Researcher: This site on YajD, a putative HNH nuclease from Listeria, mixes exposed hydrophobic side chains with polar groups. How can an antibody cover the greasy patches without stranding those groups away from water?

Target: MNGSKKRIIENGKSKLVPVGYVTNQRKAFEKERARTESERTKFYKSRTWQKCRYHQLLKEPLCERCLSDGVITQAVIVHHIIDTYTSIGWDKRMDPENLESICFSCHNKETFQKKAPPPN

Starting Fv: VH: EVQLVQSGAEVKKPGSSVKVSCKASGYDFLFFSIHWVRQAPGQGLEWIGEIIPSYGLANYNQKFKDRATLTVDKSTSTAYMELSSLRSEDTAVYYCARMKDFGPGGLALGIWGQGTLVTVSS VL: DIQMTQSPSSVSASVGDRVTITCKASQGISSALAWYQQKPGKSPKLLIYAGDNLESGVPSRFSDSGSGTDFTLTISSLQPEDFATYFCQQAYDNRLTFGGGTKVEIK

Here is the predicted structure of the unmutated complex.
């Protein structure tokens, strides 16, 4: 029997819990994150999103970030200005004012990692 | 079916110009950039430039900027590459190619024309 | 512009051999690399894009590994129809650049 305990504060109350206990707030966060990632994945694969992305790229085919630097570049990605994993960004996921056309190099400045070799 | 069909082979004299056409079909011509790439005999692939059909604006490889002109005719869904002041080292197969799609890796060239041999000789 | 260095320039191999071709970018390109196969007198044909995505109809013996600057195309068991020239291309910047090519010849 693992009898080790620790004292934590949760919802403003002190209680004794097993070592390795995850707070209710942490459990709720992890569950909500898993649910929202599934919804985000489903959204980005949806036909509704593909039509929205299509219309955005038809409306603005140039990379908006490159254009602000005076450089003409074909956009390849529709980026959400307010990230869709935020509540506001999710509510505005189809809002044209929350969409930005950008090229891959501008998008990838936030790190795109497809496959890393194993360490050796 | 997405296709790019190019004009036929040309034989040109040094100092002249050539204009190669690339007719697109099977997709919305205005959405995807068209790239032009050439290949001299026995050599690798060399990027000439891209044209953004909706705006008719082009980006060029600096090597070709003074001699190459990329244009489109939106009404016929046709891209054109014109190369002026030809010399023997411009002898190559000229390809048009379309970007694959939007998204990561979308600048891969998924659809290629059949190529147009341009021979420059006296 | 992003320079692409491809090696070897040629390789002589037998049917059934594992063939590896390397491609090095002059700067990080994440996984934005494409591989092409070209047979004599034909247009290049897209094999692999965005690292390890096989184009439709490309046999599973073709694979890519790597990210950042160093990439490897592997043909796990060379077939007679694989004798061709192979090119890499960075798909990171719209100003496209290609590796110098690798000719795969039958021994």
């Amino acid at each position: 029997m693992n009898g080790s305990k620790k004292r934590i504060i949760e919802n403003g109350k002190s209680k004794l819990v097993p070592v390795g206990y995850v707070t209710n707030q942490r459990k709720a966060f992890e569950k909500e994150r898993a649910r929202t990632e599934s919804e985000r994945t489903k959204f980005y694969k949806s036909r509704t999103w593909q039509k929205c992305r299509y219309h955005q790229l038809l409306k603005e085919p140039l990379c908006e970030r490159c254009l602000s630097d005076g450089v003409i570049t074909q956009a390849v990605i529709v980026h959400h200005i307010i990230d869709t994993y935020t509540s506001i960004g999710w509510d505005k996921r189809m809002d044209p004012e929350n969409l930005e056309s950008i090229c891959f190099s501008c998008h990838n400045k936030e790190t795109f990692q497809k496959k890393a070799p194993p360490p050796n | 079916e997405v296709q790019l069909v190019q004009s036929g082979a040309e034989v040109k004299k040094p100092g002249s110009s050539v204009k190669v056409s690339c007719k697109a079909s099977g997709y919305d011509f205005l959405f995807f950039s068209i790239h032009w790439v050439r290949q001299a005999p026995g050599q690798g692939l060399e990027w000439i430039g891209e044209i953004i059909p909706s705006y008719g604006l082009a980006n060029y490889n600096q090597k070709f900027k003074d001699r190459a002109t990329l244009t489109v005719d939106k009404s016929t869904s046709t891209a054109y590459m014109e190369l002026s002041s030809l010399r023997s080292e411009d002898t190559a197969v000229y390809y048009c190619a379309r970007m694959k799609d939007f998204g990561p890796g979308g600048l891969a060239l998924g659809i290629w024309g059949q190529g147009t041999l341009v021979t420059v000789s006296s | 512009d992003i320079q692409m260095t491809q090696s070897p320039s040629s390789v002589s191999a037998s049917v059934g051999d594992r063939v590896t071709i390397t491609c090095k970018a002059s700067q990080g390109i994440s996984s934005a690399l494409a591989w092409y196969q070209q047979k004599p007198g034909k247009s290049p044909k897209l094999l692999i894009y965005a690292g390890d995505n096989l184009e439709s109809g490309v046999p599973s013996r073709f694979s890519d590994s790597g990210s950042g600057t160093d990439f490897t195309l592997t043909i796990s068991s060379l077939q007679p129809e694989d004798f061709a020239t192979y090119f890499c291309q960075q798909a990171y910047d719209n100003r496209l650049t290609f590796g110098g090519g690798t000719k795969v010849e039958i021994k």

Modeller: The structures and outcomes here are all computed; none of these binders has been made or assayed. Numbering is sequential along each chain. Binder residues carry VH or VL, and unlabelled residues are the target's.

Researcher: The first trial is VH S54F/G105W with VL G51W. The serine grazes P61, and neither glycine has a steady target contact. Is that harmful or helpful?

Modeller: Very harmful, by prediction. No reliable pose emerges, so crowding by the bulky rings is only a guess.

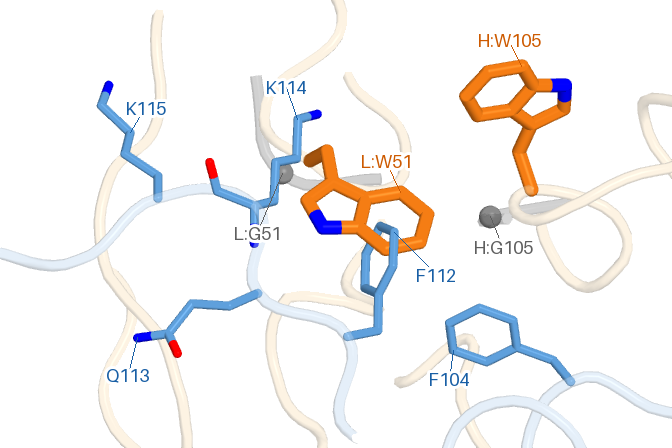
VL G51W and VH G105W overlaid on the earlier pose near F104 and F112, with old side chains gray, new ones orange and target residues blue. Each close-up shows one of several predicted models, with close polar atoms joined by dashes; only those that persist from model to model count as bonds in the text.

Researcher: In VH G105H with VL N94H, the outgoing asparagine rests against T73 and hydrogen-bonds to the Q74 backbone. Does binding improve?

Modeller: No, predicted binding declines, and the pose is uncertain. Losing that hydrogen bond may matter, but so may replacing the flexible glycine.

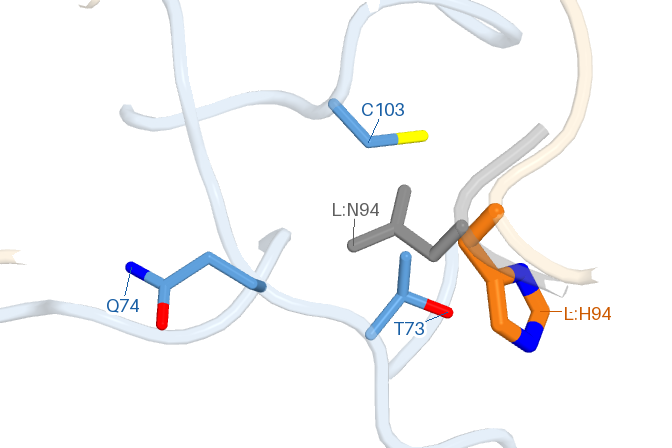
VL N94H beside T73, Q74 and C103.

Researcher: What happens with VH F102I/G103D and VL S31N? In CDR-H3, the phenylalanine contacts L57 and V76, and the glycine pairs backbone to backbone with V76. The serine has no lasting contact.

Modeller: Binding is expected to deteriorate. Aspartate might disturb the backbone pairing, but there is no dependable structure, and no substitution is isolated.

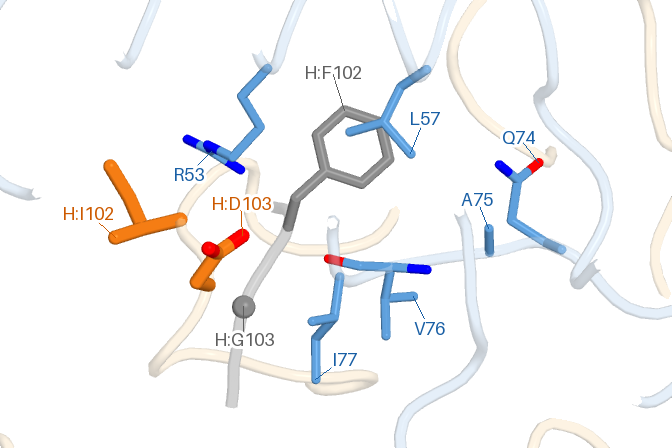
VH F102I/G103D overlaid on the earlier pose near R53, L57 and V76.

Researcher: VH F31I with VL A32L replaces a ring lying against Y54 and L58 and a methyl touching F104. Would it bind less well than the start?

Modeller: No, it is predicted to bind better, and becomes the incumbent, the best design so far. Both positions keep their partners, while F104 trades VH P104 and VL Y92 for VH L107. Isoleucine may fit the helix face better, though either substitution could be responsible.

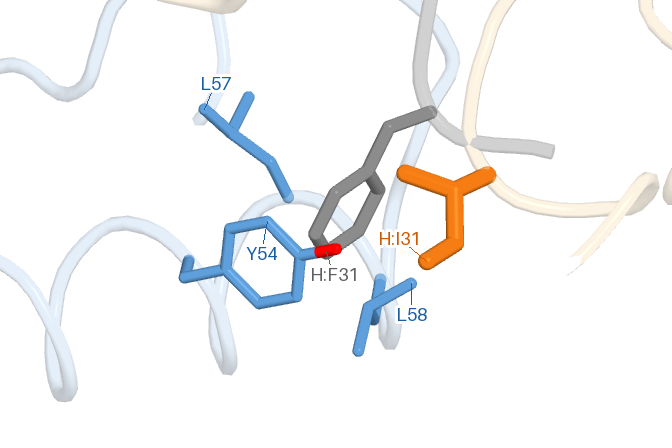
VH F31I beside Y54, L57 and L58.

Researcher: Building on that, does VH P53T/M99I/F102I enhance affinity? The proline has no steady contact, the methionine meets Q74, and the phenylalanine meets Y54, L57 and V76.

Modeller: Yes, modelled affinity rises, and all three carry forward. VH T53 stays out of steady contact, VH I99 shifts to V76, and VH I102 adds R53. VH I31 gains L57, and both its backbone and VH S33 hydrogen-bond to Q74, although some packing on F104 and S105 goes. Compact branched side chains may seat the loops more closely, but the credit is shared.

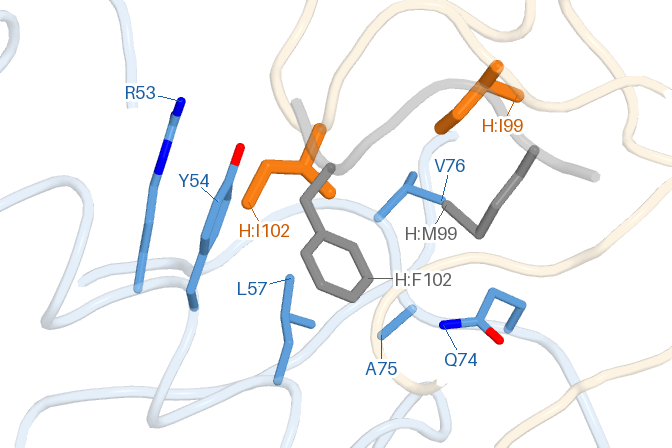
VH M99I/F102I among R53, Y54, L57 and V76.

Researcher: VH I102G/G103V/P104W changes that isoleucine, the glycine paired with V76, and a proline skimming I77, F104, H107 and N120. Would it be preferred?

Modeller: No, the incumbent is predicted to bind better. VH G102 only brushes R53, VH V103 meets P118, and VH W104 grazes P117. The loop seems to lose its hold on the V76 strand.

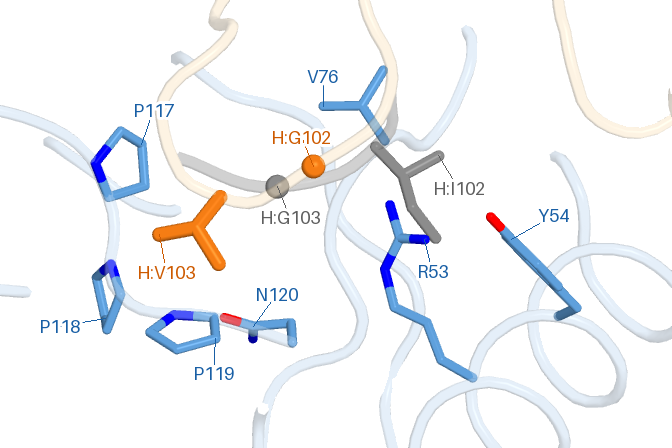
VH I102G/G103V with R53, V76 and P118.

Researcher: VH I102G alone removes the side chain touching R53, Y54, L57 and V76. Helpful or harmful?

Modeller: Severely harmful in the prediction, with no settled pose. The isoleucine probably bridges the target's helix and strand, whereas glycine would leave a gap and loosen the loop.

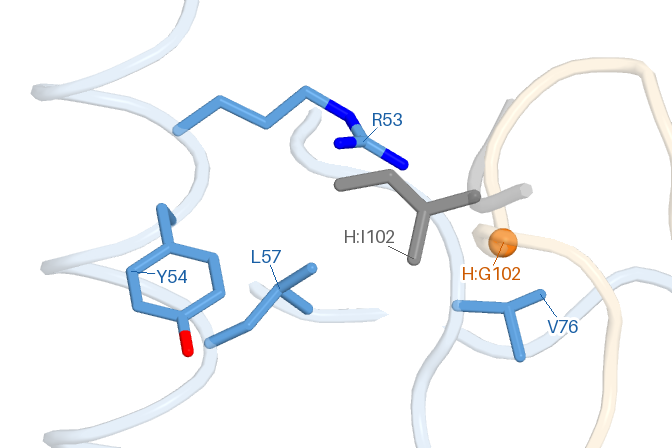
VH I102G beside R53, Y54, L57 and V76.

Researcher: Does VH I31T/Y55F improve on the incumbent? The isoleucine covers Y54, L57 and L58, its backbone bonding to Q74; the tyrosine lies against P61 and L62.

Modeller: No, computed binding falls sharply, and the contacts cannot be placed. Threonine may be too small and polar for that patch, though the lost tyrosine hydroxyl could also matter.

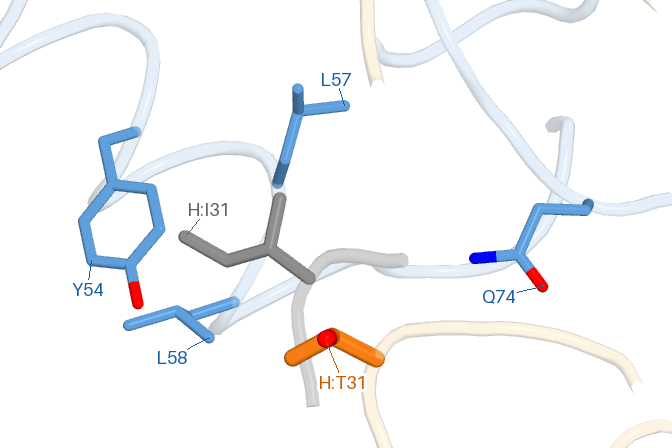
VH I31T near Y54, L57, L58 and Q74.

Researcher: What happens with VH E50F/D101N/G103F? The glutamate grazes Q74, the aspartate forms a salt bridge with R53 and a hydrogen bond with Y54, and the glycine pairs with V76.

Modeller: Binding is expected to deteriorate greatly, with no trustworthy pose. Neutralizing the salt bridge and crowding the loops with rings are both plausible causes.

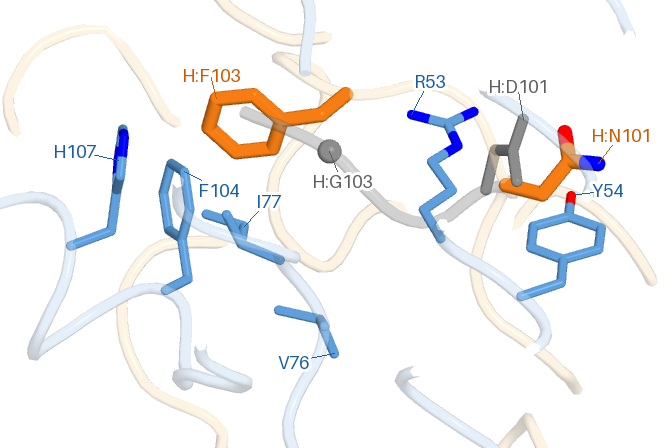
VH D101N/G103F overlaid on the earlier pose near R53, Y54 and V76.

Researcher: VH I31F/G103D with VL L32A restores the starting residues facing Y54, L58 and F104, and replaces the glycine at V76. Would it bind less well?

Modeller: Yes, far less well, as modelled. The geometry is unresolved, so the contacts cannot say which substitution is to blame.

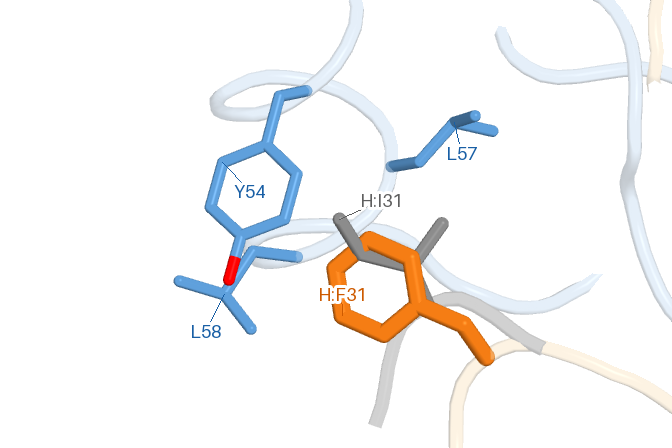
VH I31F beside Y54, L57 and L58.

Researcher: Take VH L30G/G103D/L107A. The first leucine skims L58 and P61, while the glycine and second leucine engage V76. Is affinity enhanced?

Modeller: No, predicted affinity is comparable, so the incumbent stays. VH D103 loses the backbone bond but contacts I77 and forms a salt bridge with R53. VH G30 grazes P61, and VH A107 grazes F104. VH D28 gains hydrogen bonding to Y54, while CDR-H2 loses packing on P61 and L62. Gains apparently offset losses, so the glycine is replaceable in some settings.

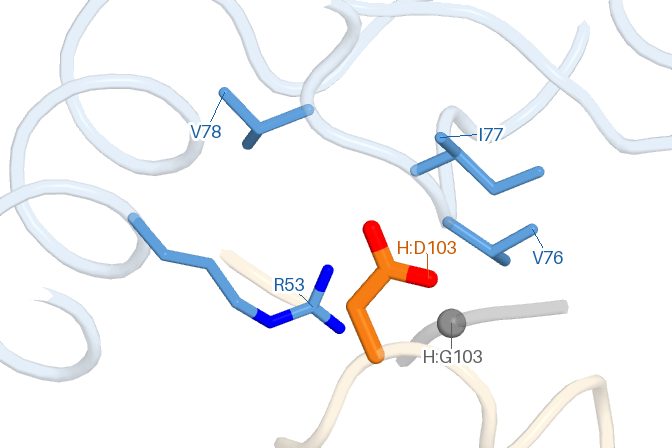
VH G103D near R53, V76 and I77.

Researcher: Would VH I52T/Y55W be preferred? The isoleucine nestles among L62, I72, T73 and Q74, and the tyrosine covers P61 and L62.

Modeller: No, the incumbent is computed to bind far better. No clear pose emerges. Threonine may give up hydrophobic burial, or tryptophan may be too large.

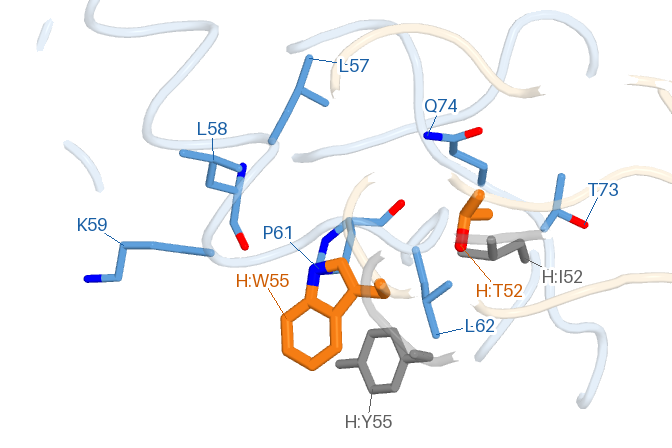
VH I52T/Y55W near P61, L62, T73 and Q74.

Researcher: VL L32A alone shortens the side chain touching F104. Harmful or helpful?

Modeller: Helpful, by prediction, and it becomes the incumbent. Alanine still touches F104, VL Y92 regains that ring, and VH N59 hydrogen-bonds to the I72 backbone. VH S33 swaps its Q74 hydrogen bond for packing. The smaller residue probably makes room for the tyrosine. This hints that VH F31I drove the earlier paired gain, though the background differs.

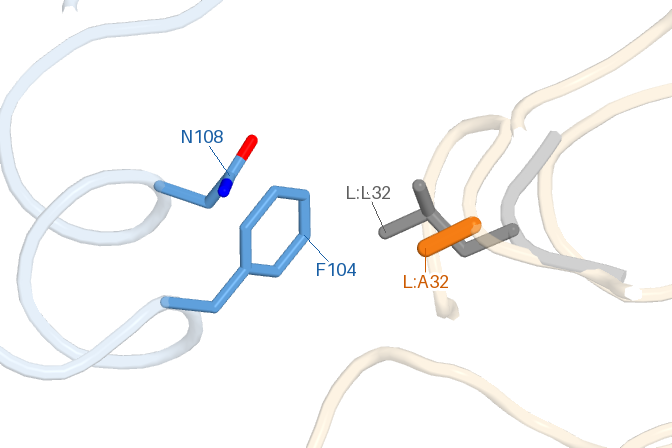
VL L32A beside F104 and N108.

Researcher: VH I102F/G103L enlarges both the isoleucine between helix and strand and the glycine bonded to V76. Does binding improve?

Modeller: No, predicted binding declines steeply, leaving no credible pose. Phenylalanine fits there in the starting design, so leucine or the combined bulk may be the difficulty.

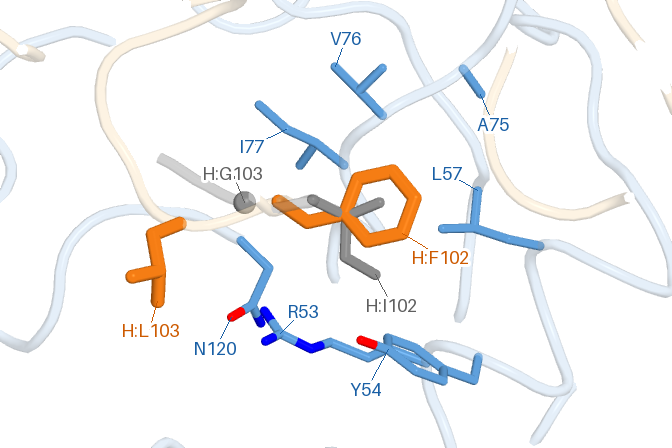
VH I102F/G103L overlaid on the earlier pose near R53, L57 and V76.

Researcher: What happens with VH L107N, where the leucine contacts V76 and F104?

Modeller: Binding is expected to stay level, so the incumbent remains. Asparagine only grazes V76, and VH N59 and VL N94 lose their bonds to the target backbone. In possible compensation, VH I102 reaches I77 and VL Y92 hydrogen-bonds to N108.

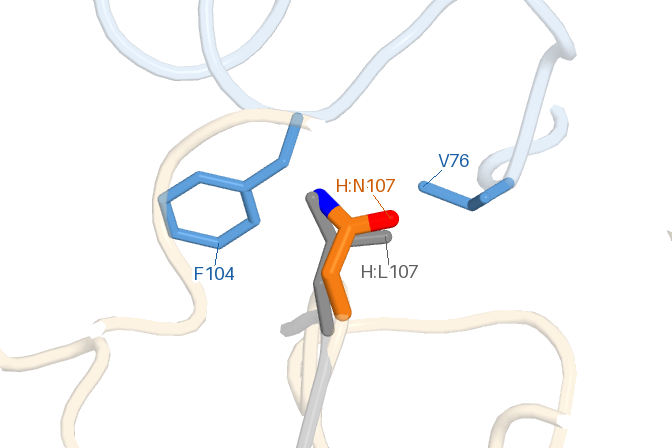
VH L107N beside V76 and F104.

Researcher: Which design is best overall?

Modeller: The one carrying VH F31I/P53T/M99I/F102I, with VL back at its starting sequence. It is predicted to bind far better than the start, with a confidently modelled interface.

Final design: VH: EVQLVQSGAEVKKPGSSVKVSCKASGYDFLIFSIHWVRQAPGQGLEWIGEIITSYGLANYNQKFKDRATLTVDKSTSTAYMELSSLRSEDTAVYYCARIKDIGPGGLALGIWGQGTLVTVSS VL: DIQMTQSPSSVSASVGDRVTITCKASQGISSALAWYQQKPGKSPKLLIYAGDNLESGVPSRFSDSGSGTDFTLTISSLQPEDFATYFCQQAYDNRLTFGGGTKVEIK

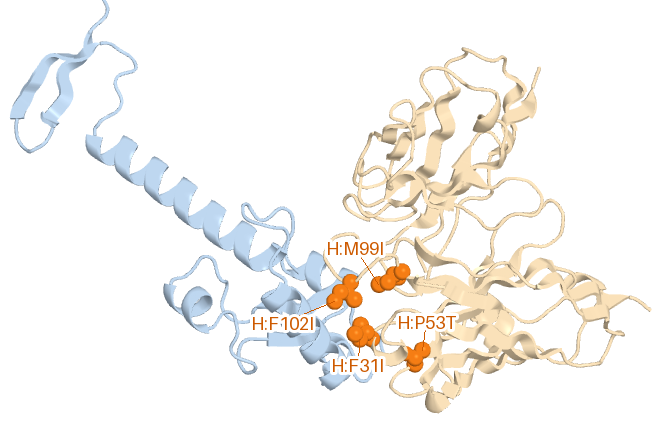
The final complex, with the target pale blue, the binder pale orange and side chains that differ from the start as orange spheres.

Researcher: What does this target want from a binder?

Modeller: The predictions favor compact hydrophobic side chains at the centre: VH I31 on Y54, L57 and L58, VH I99 on V76, and VH I102 between helix and strand. Of these, only VH I102 is backed by a lone substitution. VH I52 and VH Y55 cover the patch around L62, while F104 prefers alanine to leucine at VL 32, with VL Y92 alongside.

For the polar groups, the favored design pairs VH D101 with Y54, and VH G103, VH N59 and VL N94 with the backbones of V76, I72 and Q74 respectively. VH 107 tolerates asparagine.

The predictions discourage stripping the side chain from VH 102. They also disfavor combinations that add large rings or put threonine at VH 31 or VH 52, though individual blame is uncertain. Glycine remains the safest choice at VH 103, where the only replacement to break even is an aspartate that reaches R53 alongside other substitutions.